User: How can a nanobody grip a surface where greasy side chains sit among charged ones? The site is on the plasmid maintenance system killer protein, toxin HigB-1, from Neisseria zoodegmatis.

Target sequence: MIKSFKHKGLAIFFETGNKAGIQANHAEKLKLQLSALNRATSPRDVNAPGWQLHQLSGNLKDHWSIKVNGNWRITFRFNGNDVEVVDYQDYH

Starting nanobody: EVQLVESGGGLVQAGGSLRLFCAASGFPVNEHSMAWLRQAPGKRREWVALITRHGRIYYADSVKDRFTISRDNAKNTVSLQMNSLKPEDTAIYFCARTSLFSPPLWGQGTQVTVSS

Predicted complex (target, then binder):
Amino acid sequence: MIKSFKHKGLAIFFETGNKAGIQANHAEKLKLQLSALNRATSPRDVNAPGWQLHQLSGNLKDHWSIKVNGNWRITFRFNGNDVEVVDYQDYH
Amino acid sequence: EVQLVESGGGLVQAGGSLRLFCAASGFPVNEHSMAWLRQAPGKRREWVALITRHGRIYYADSVKDRFTISRDNAKNTVSLQMNSLKPEDTAIYFCARTSLFSPPLWGQGTQVTVSS
């Protein structure tokens, strides 16, 4: 279950459906990915085709990344069965 | 039957304060994301404040530091304390149970009018 967000606009989208704080053309994909993250208990639960799941390195080694569209990615970490600090950024 | 009923609206001078109440029936407010939205004449409805089912609170930038959302689980209510009110805060205010995955539940609203 998702317990916290780092990105305010994504948090509002997840809680209300309001798209103002996200890229509007990502809304359908983000809805699928957030639904999967909210049900996930481990990183492999979000290893869907085309999402390019991978673990980050360095200071973020306990964090994971999945692709939204273009260079945009969702990053997050697991704390037991929960997902925390969900972020959403353009990674050029 | 699930229902939200807003109250506490009225006319107030600029710089004044007002407290809105939202009474929920048919479901517990602490198990859902609850929001206040507002709609000014001729404008689209905009979100104002949100308290999540996990207790996280968010505000629109236009009301941050002036408005405070709170919830009373024993009374099954959500409140909006509005301080330092401005004429641009004039709107119908709606309480809502919100979700990304289902349509919102919201009541008929309560009018807030801020005179200069």

Model: The site spans helices and loops, mixing phenylalanine and isoleucine with lysine and glutamate. A binder has to cover nonpolar surface without stranding polar groups away from water or a partner. All structures and effects on binding here are computed rather than measured. Numbering runs sequentially along each chain, not by an antibody scheme. Each mutation is made in the working design, meaning the best nanobody so far.

User: What's H54F likely to do to binding?

Model: Likely enhance it. In the binder's CDR2 loop, histidine only grazes target M1, I2 and K3, whereas phenylalanine rests against M1 and K3. The less polar ring probably suits methionine and the hydrocarbon stretch of lysine. H54F enters the working design.

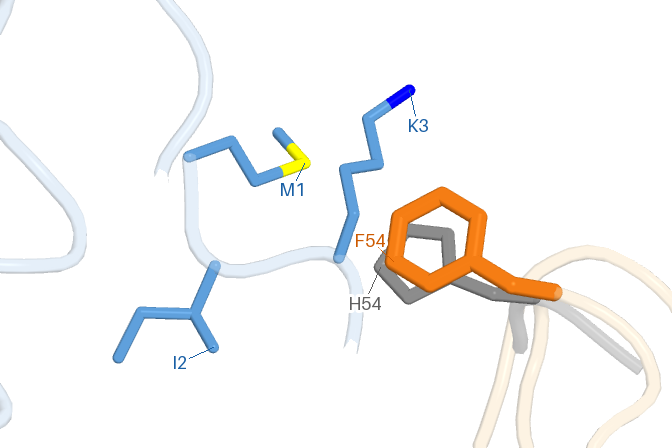
H54F beside target M1, I2 and K3, with the old side chain gray, the new one orange and target residues blue. Each close-up shows one of several predicted models, with close polar atoms joined by dashes; some don't hold up in repeat predictions, and the text doesn't count them.

User: Is the R56N variant predicted to bind more tightly than the working design?

Model: Yes, more tightly. This CDR2 arginine hydrogen-bonds to the target's K3 backbone in the starting model, but with H54F in place it merely brushes S4. Asparagine makes that backbone bond, perhaps because a short amide is easier to hold in position. R56N is kept too.

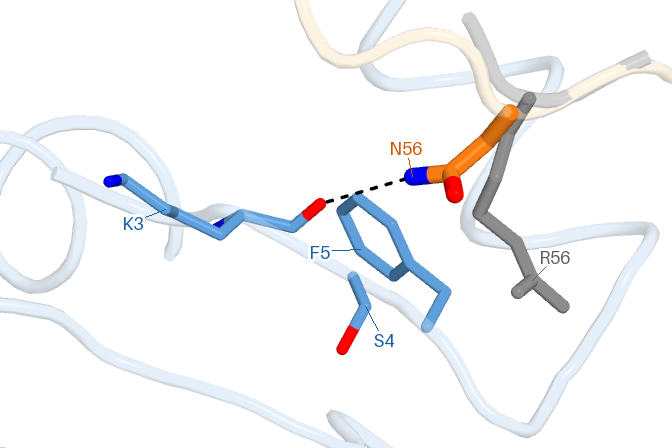
R56N with target K3, S4 and F5.

User: Following F101Q, how does predicted binding compare with the working design's?

Model: It is far worse. The phenylalanine, in CDR3, lies against target F14, K31 and S35. Glutamine trades that packing for a hydrogen bond to S35, apparently poor compensation for a broad nonpolar face.

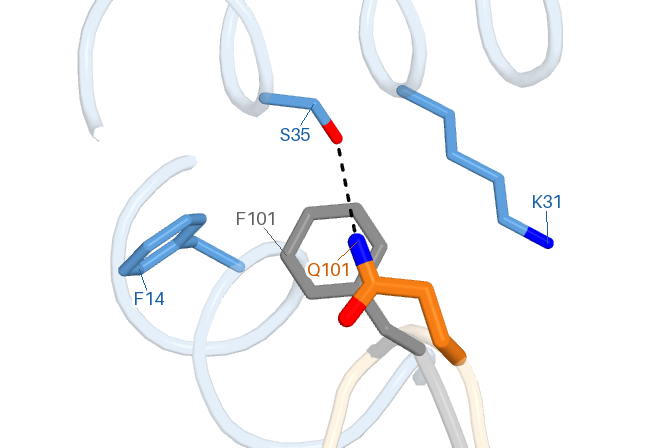
F101Q with target F14, K31 and S35.

User: Is the F101L variant expected to be a poorer binder?

Model: Yes, poorer. Leucine loses the ring's contact with target F14 and only skims K31 and S35. Hydrophobicity alone seems insufficient without the ring's reach and flat shape.

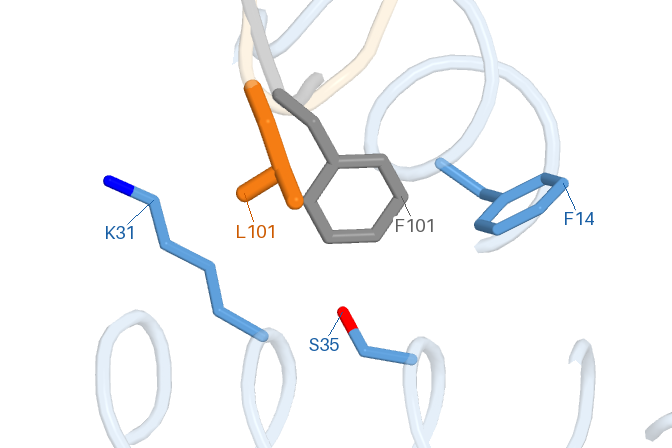
F101L beside target F14, K31 and S35.

User: How does F54L stack up against the working design on binding?

Model: Behind it, in the predictions. Leucine keeps the contact with target K3 but gives up M1, suggesting that the larger ring bridges them better.

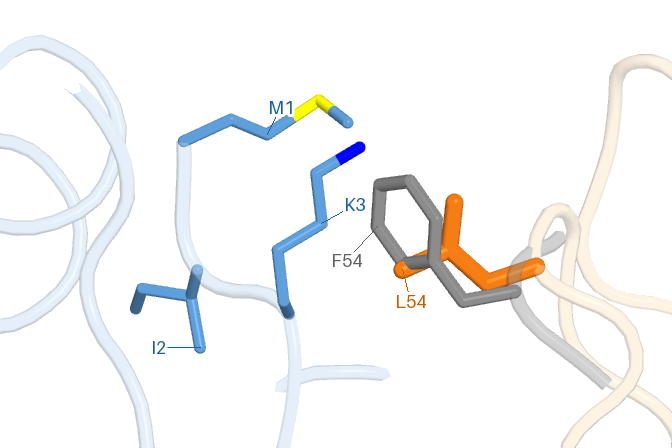
F54L with target M1, I2 and K3.

User: Does L50F make the modelled association less stable?

Model: Yes, much less stable. This CDR2 leucine sits against target E15 and T16. Phenylalanine retains both and reaches target I12, while binder Y58 loses its own contact with I12. The added bulk may crowd its neighbor off the helix.

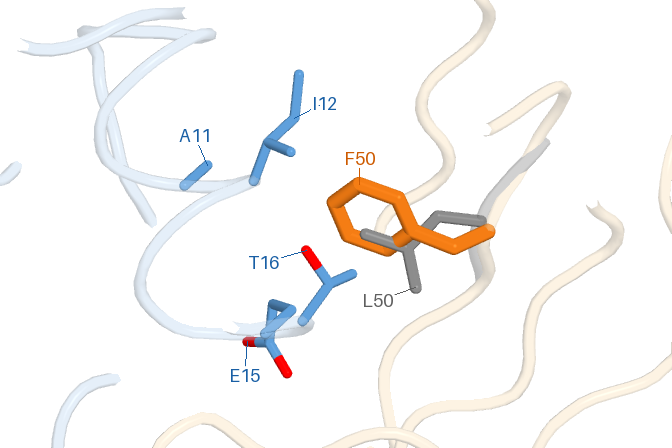
L50F with target A11, I12, E15 and T16.

User: What's the likely effect of N56W on binding?

Model: Likely a large loss. Tryptophan preserves the hydrogen bond to the target's K3 backbone and adds packing against S4, so the contacts don't explain the result. A bulky side chain may simply be hard to accommodate here.

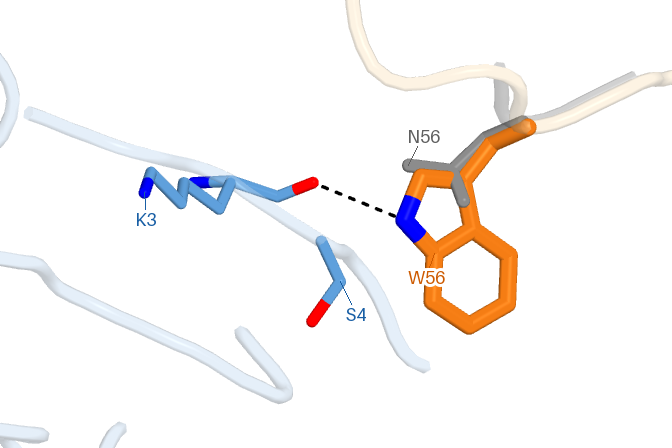
N56W beside target K3 and S4.

User: Should the L100A variant bind more tightly than the working design?

Model: No, it is predicted to bind far less tightly. The CDR3 leucine nestles against target F13, F14 and K31, while alanine reaches only F14. Binder F101 picks up target F13 and L34 but leaves S35. Binder S99 also loses its backbone hydrogen bond with target E15, and binder L50 parts from target T16. Leucine seems both to cover the patch and to brace the loop.

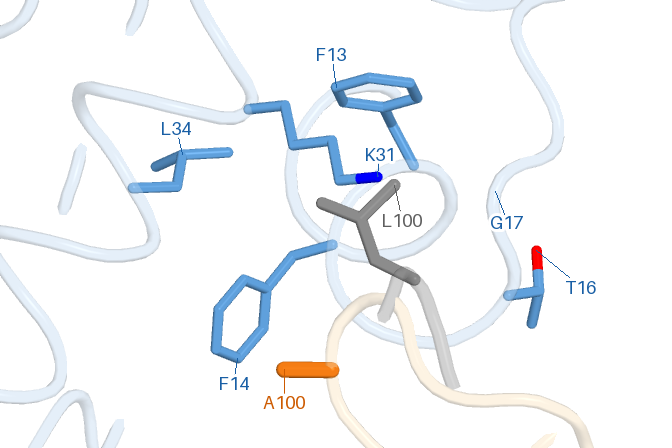
L100A with target F13, F14, T16, G17, K31 and L34.

User: After Y58K, how does the binder compare with the working design?

Model: Its computed binding is far worse. The CDR2 tyrosine covers target A11 and I12, whereas lysine meets I12 and A20 in a shifted pose. Binder S33, W47 and L50 find new contacts, but S33 loses its hydrogen bond to target E15, L50 leaves that glutamate, and binder F54 leaves target K3. A flexible, charged chain is probably a poor match for this nonpolar helix face.

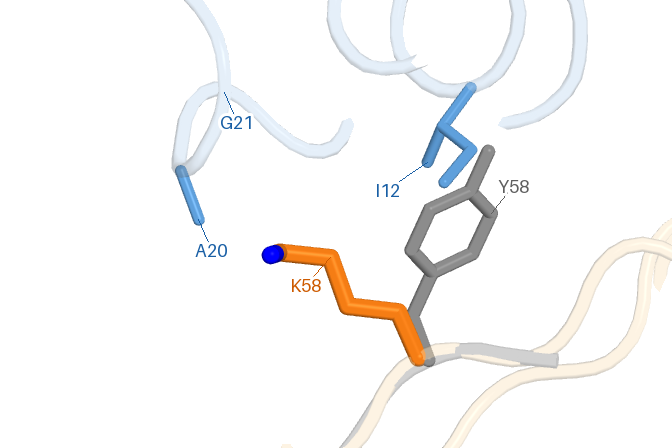
Y58K with target I12, A20 and G21, the old binder overlaid on the new pose.

User: Would Y58F make a poorer binder than the working design?

Model: Yes, a poorer one is predicted. Phenylalanine still covers target A11 and I12 and adds K8, so the contacts offer no clear cause. The missing hydroxyl appears to matter, although it shows no hydrogen bond to the target in the working design.

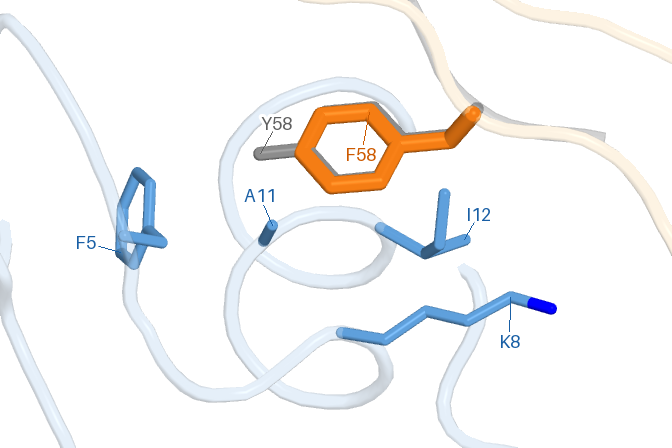
Y58F with target F5, K8, A11 and I12.

User: Where does L100S stand against the working design on predicted binding?

Model: Far behind. In place of leucine's packing against target F13, F14 and K31, serine makes only glancing contact with F14 and E15. Nearby contacts rearrange: binder Y58 gains a hydrogen bond to the target's F5 backbone but leaves I12, and binder T52 comes away from target E15. As with alanine, a small side chain seems unable to fill the space.

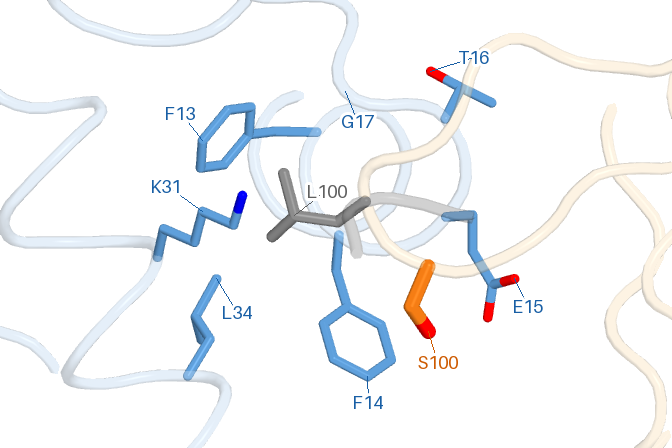
L100S with target F13, F14, E15, T16, G17, K31 and L34.

User: Does F54H destabilize the association?

Model: Yes, the computed association is less stable. This time the restored histidine contacts target M1 and K3, as phenylalanine does, and even hydrogen-bonds to the I2 backbone. Those contacts don't account for the drop, though pulling a polar ring out of water may cost more than the bond returns.

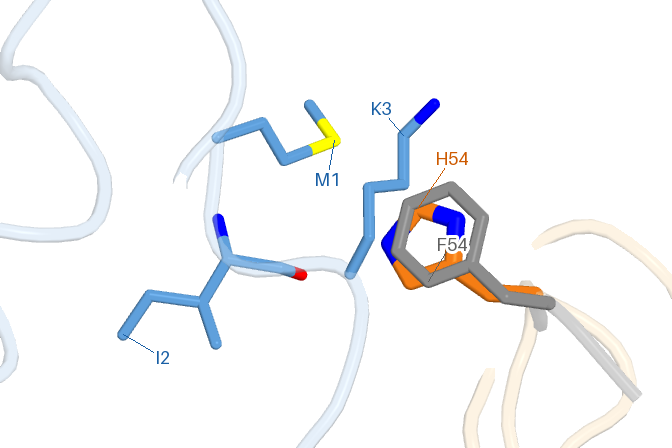
F54H beside target M1, I2 and K3.

User: What's F101T likely to do to binding?

Model: Likely diminish it. Threonine holds on to target K31 but loses F14 and S35, presumably because it is too short to span the surface under the ring.

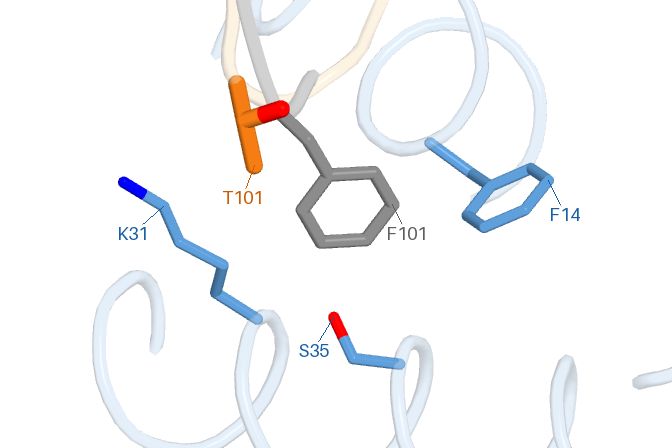
F101T with target F14, K31 and S35.

User: Does the F101I variant bind more tightly in the predictions?

Model: No, less tightly. Isoleucine hardly reaches target K31 and misses F14 and S35. As with leucine, a branched aliphatic group seems a poor substitute for the aromatic ring.

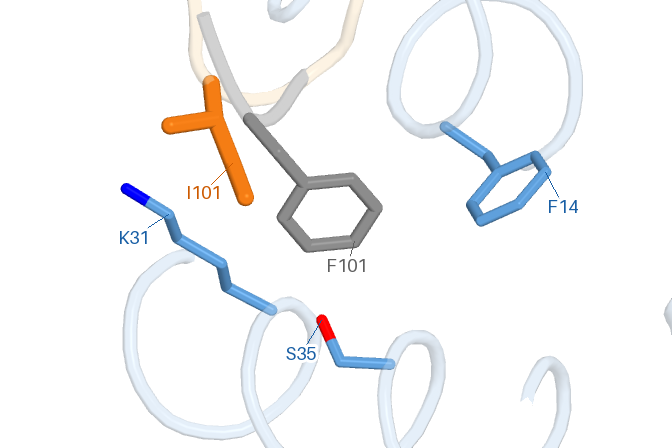
F101I beside target F14, K31 and S35.

User: Following S33T, how does binding compare with the working design's?

Model: It is predicted to be better. At this CDR1 position, both serine and threonine hydrogen-bond to target E15 and rest against it. Nearby, binder L50 swaps target T16 for I12. The direct contacts don't reveal the reason, but the extra methyl may steady the hydroxyl or improve local packing. S33T joins H54F+R56N in the working design.

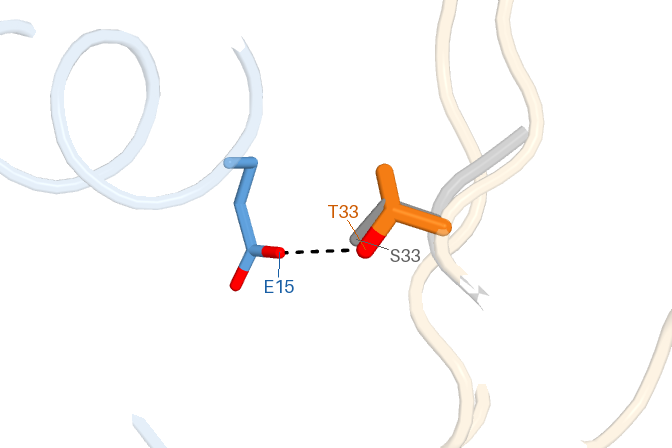
S33T beside target E15.

User: Is the T52G variant predicted to be a poorer binder than that design?

Model: Yes, poorer. The CDR2 threonine leans on target E15, which glycine scarcely reaches. Removing the side chain probably leaves the glutamate less supported and may loosen the loop.

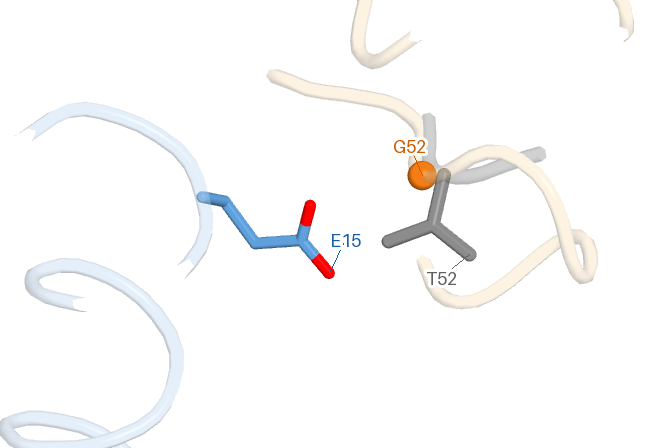
T52G beside target E15.

User: How does T98S stack up against the working design?

Model: Behind it on computed binding. In CDR3, either residue hydrogen-bonds to the target's E15 backbone and contacts T16, leaving the difference unexplained. Threonine's branch may help hold that geometry.

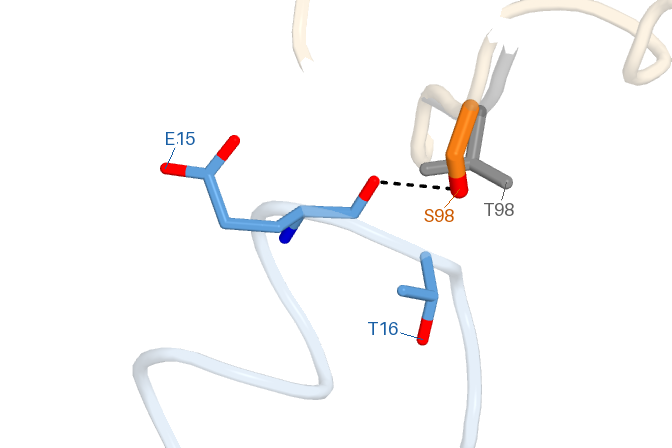
T98S with target E15 and T16.

User: Is T33H expected to make the association less stable?

Model: Yes, far less stable. Threonine hydrogen-bonds to target E15 and sits against it, but the histidine variant yields no reliable model of the complex, so its contacts are unknown. The ring may be too large for this spot.

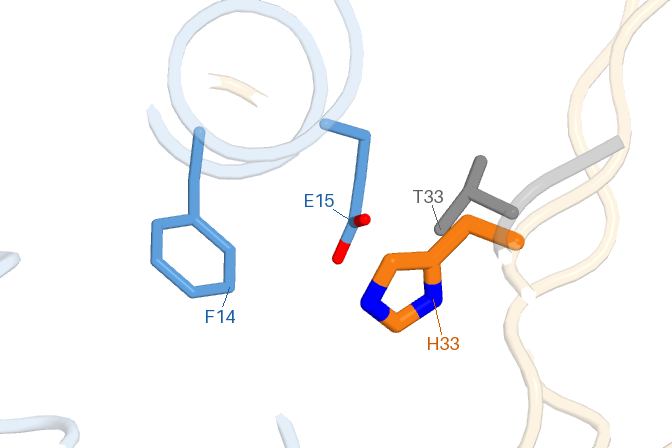
T33H with target F14 and E15.

User: What's Y58M likely to do to binding?

Model: Likely weaken it. Methionine touches target A11 and I12 as tyrosine does, but binder L50 loses its contact with I12. A flexible chain may organize this region less well than a rigid ring.

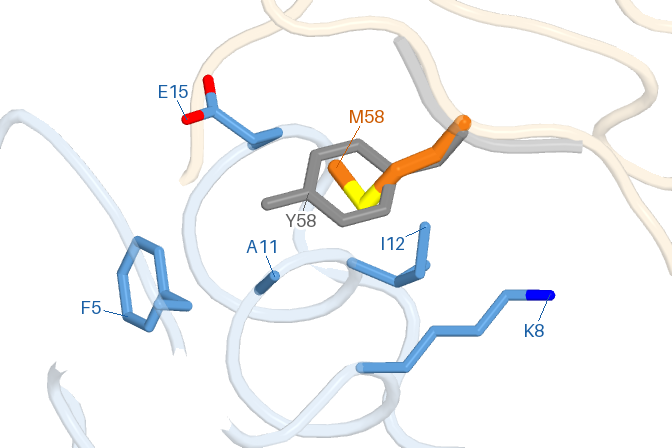
Y58M with target F5, K8, A11, I12 and E15.

User: Which design comes out best overall?

Model: The one carrying S33T+H54F+R56N. It is predicted to bind far better than the starting nanobody, and its interface is modelled with confidence.

Final sequence: EVQLVESGGGLVQAGGSLRLFCAASGFPVNEHTMAWLRQAPGKRREWVALITRFGNIYYADSVKDRFTISRDNAKNTVSLQMNSLKPEDTAIYFCARTSLFSPPLWGQGTQVTVSS

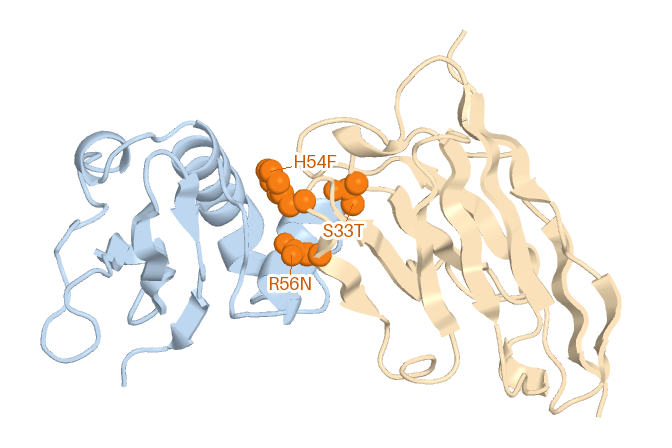
The whole final complex, with the target pale blue, the binder pale orange and the S33T+H54F+R56N side chains as orange spheres.

User: What does this target want from a binder?

Model: The predictions favor compact side chains around target E15. Binder T33 hydrogen-bonds to it, L50 and T52 flank it, and T98 and the S99 backbone bond to its main chain. Threonine is preferred over serine at both 33 and 98.

On the nonpolar surfaces, they favor well-fitted hydrophobic groups: leucine at binder position 100 against target F13, F14 and K31, phenylalanine at 101 across target F14, K31 and S35, and tyrosine at 58 over target A11 and I12. At the target's N terminus, they favor phenylalanine at binder position 54 against M1 and K3, and asparagine at 56 for the K3 backbone. Binder W47, Y59 and D61 engage target K8 through packing, a backbone hydrogen bond and a salt bridge respectively, though no variant tests them.

The predictions argue against bulky rings at binder positions 33, 50 and 56, against shrinking 52 or 100, against lysine at 58, and against giving up the rings at 54, 58 or 101. They favor preserving close packing over trading it for an extra hydrogen bond.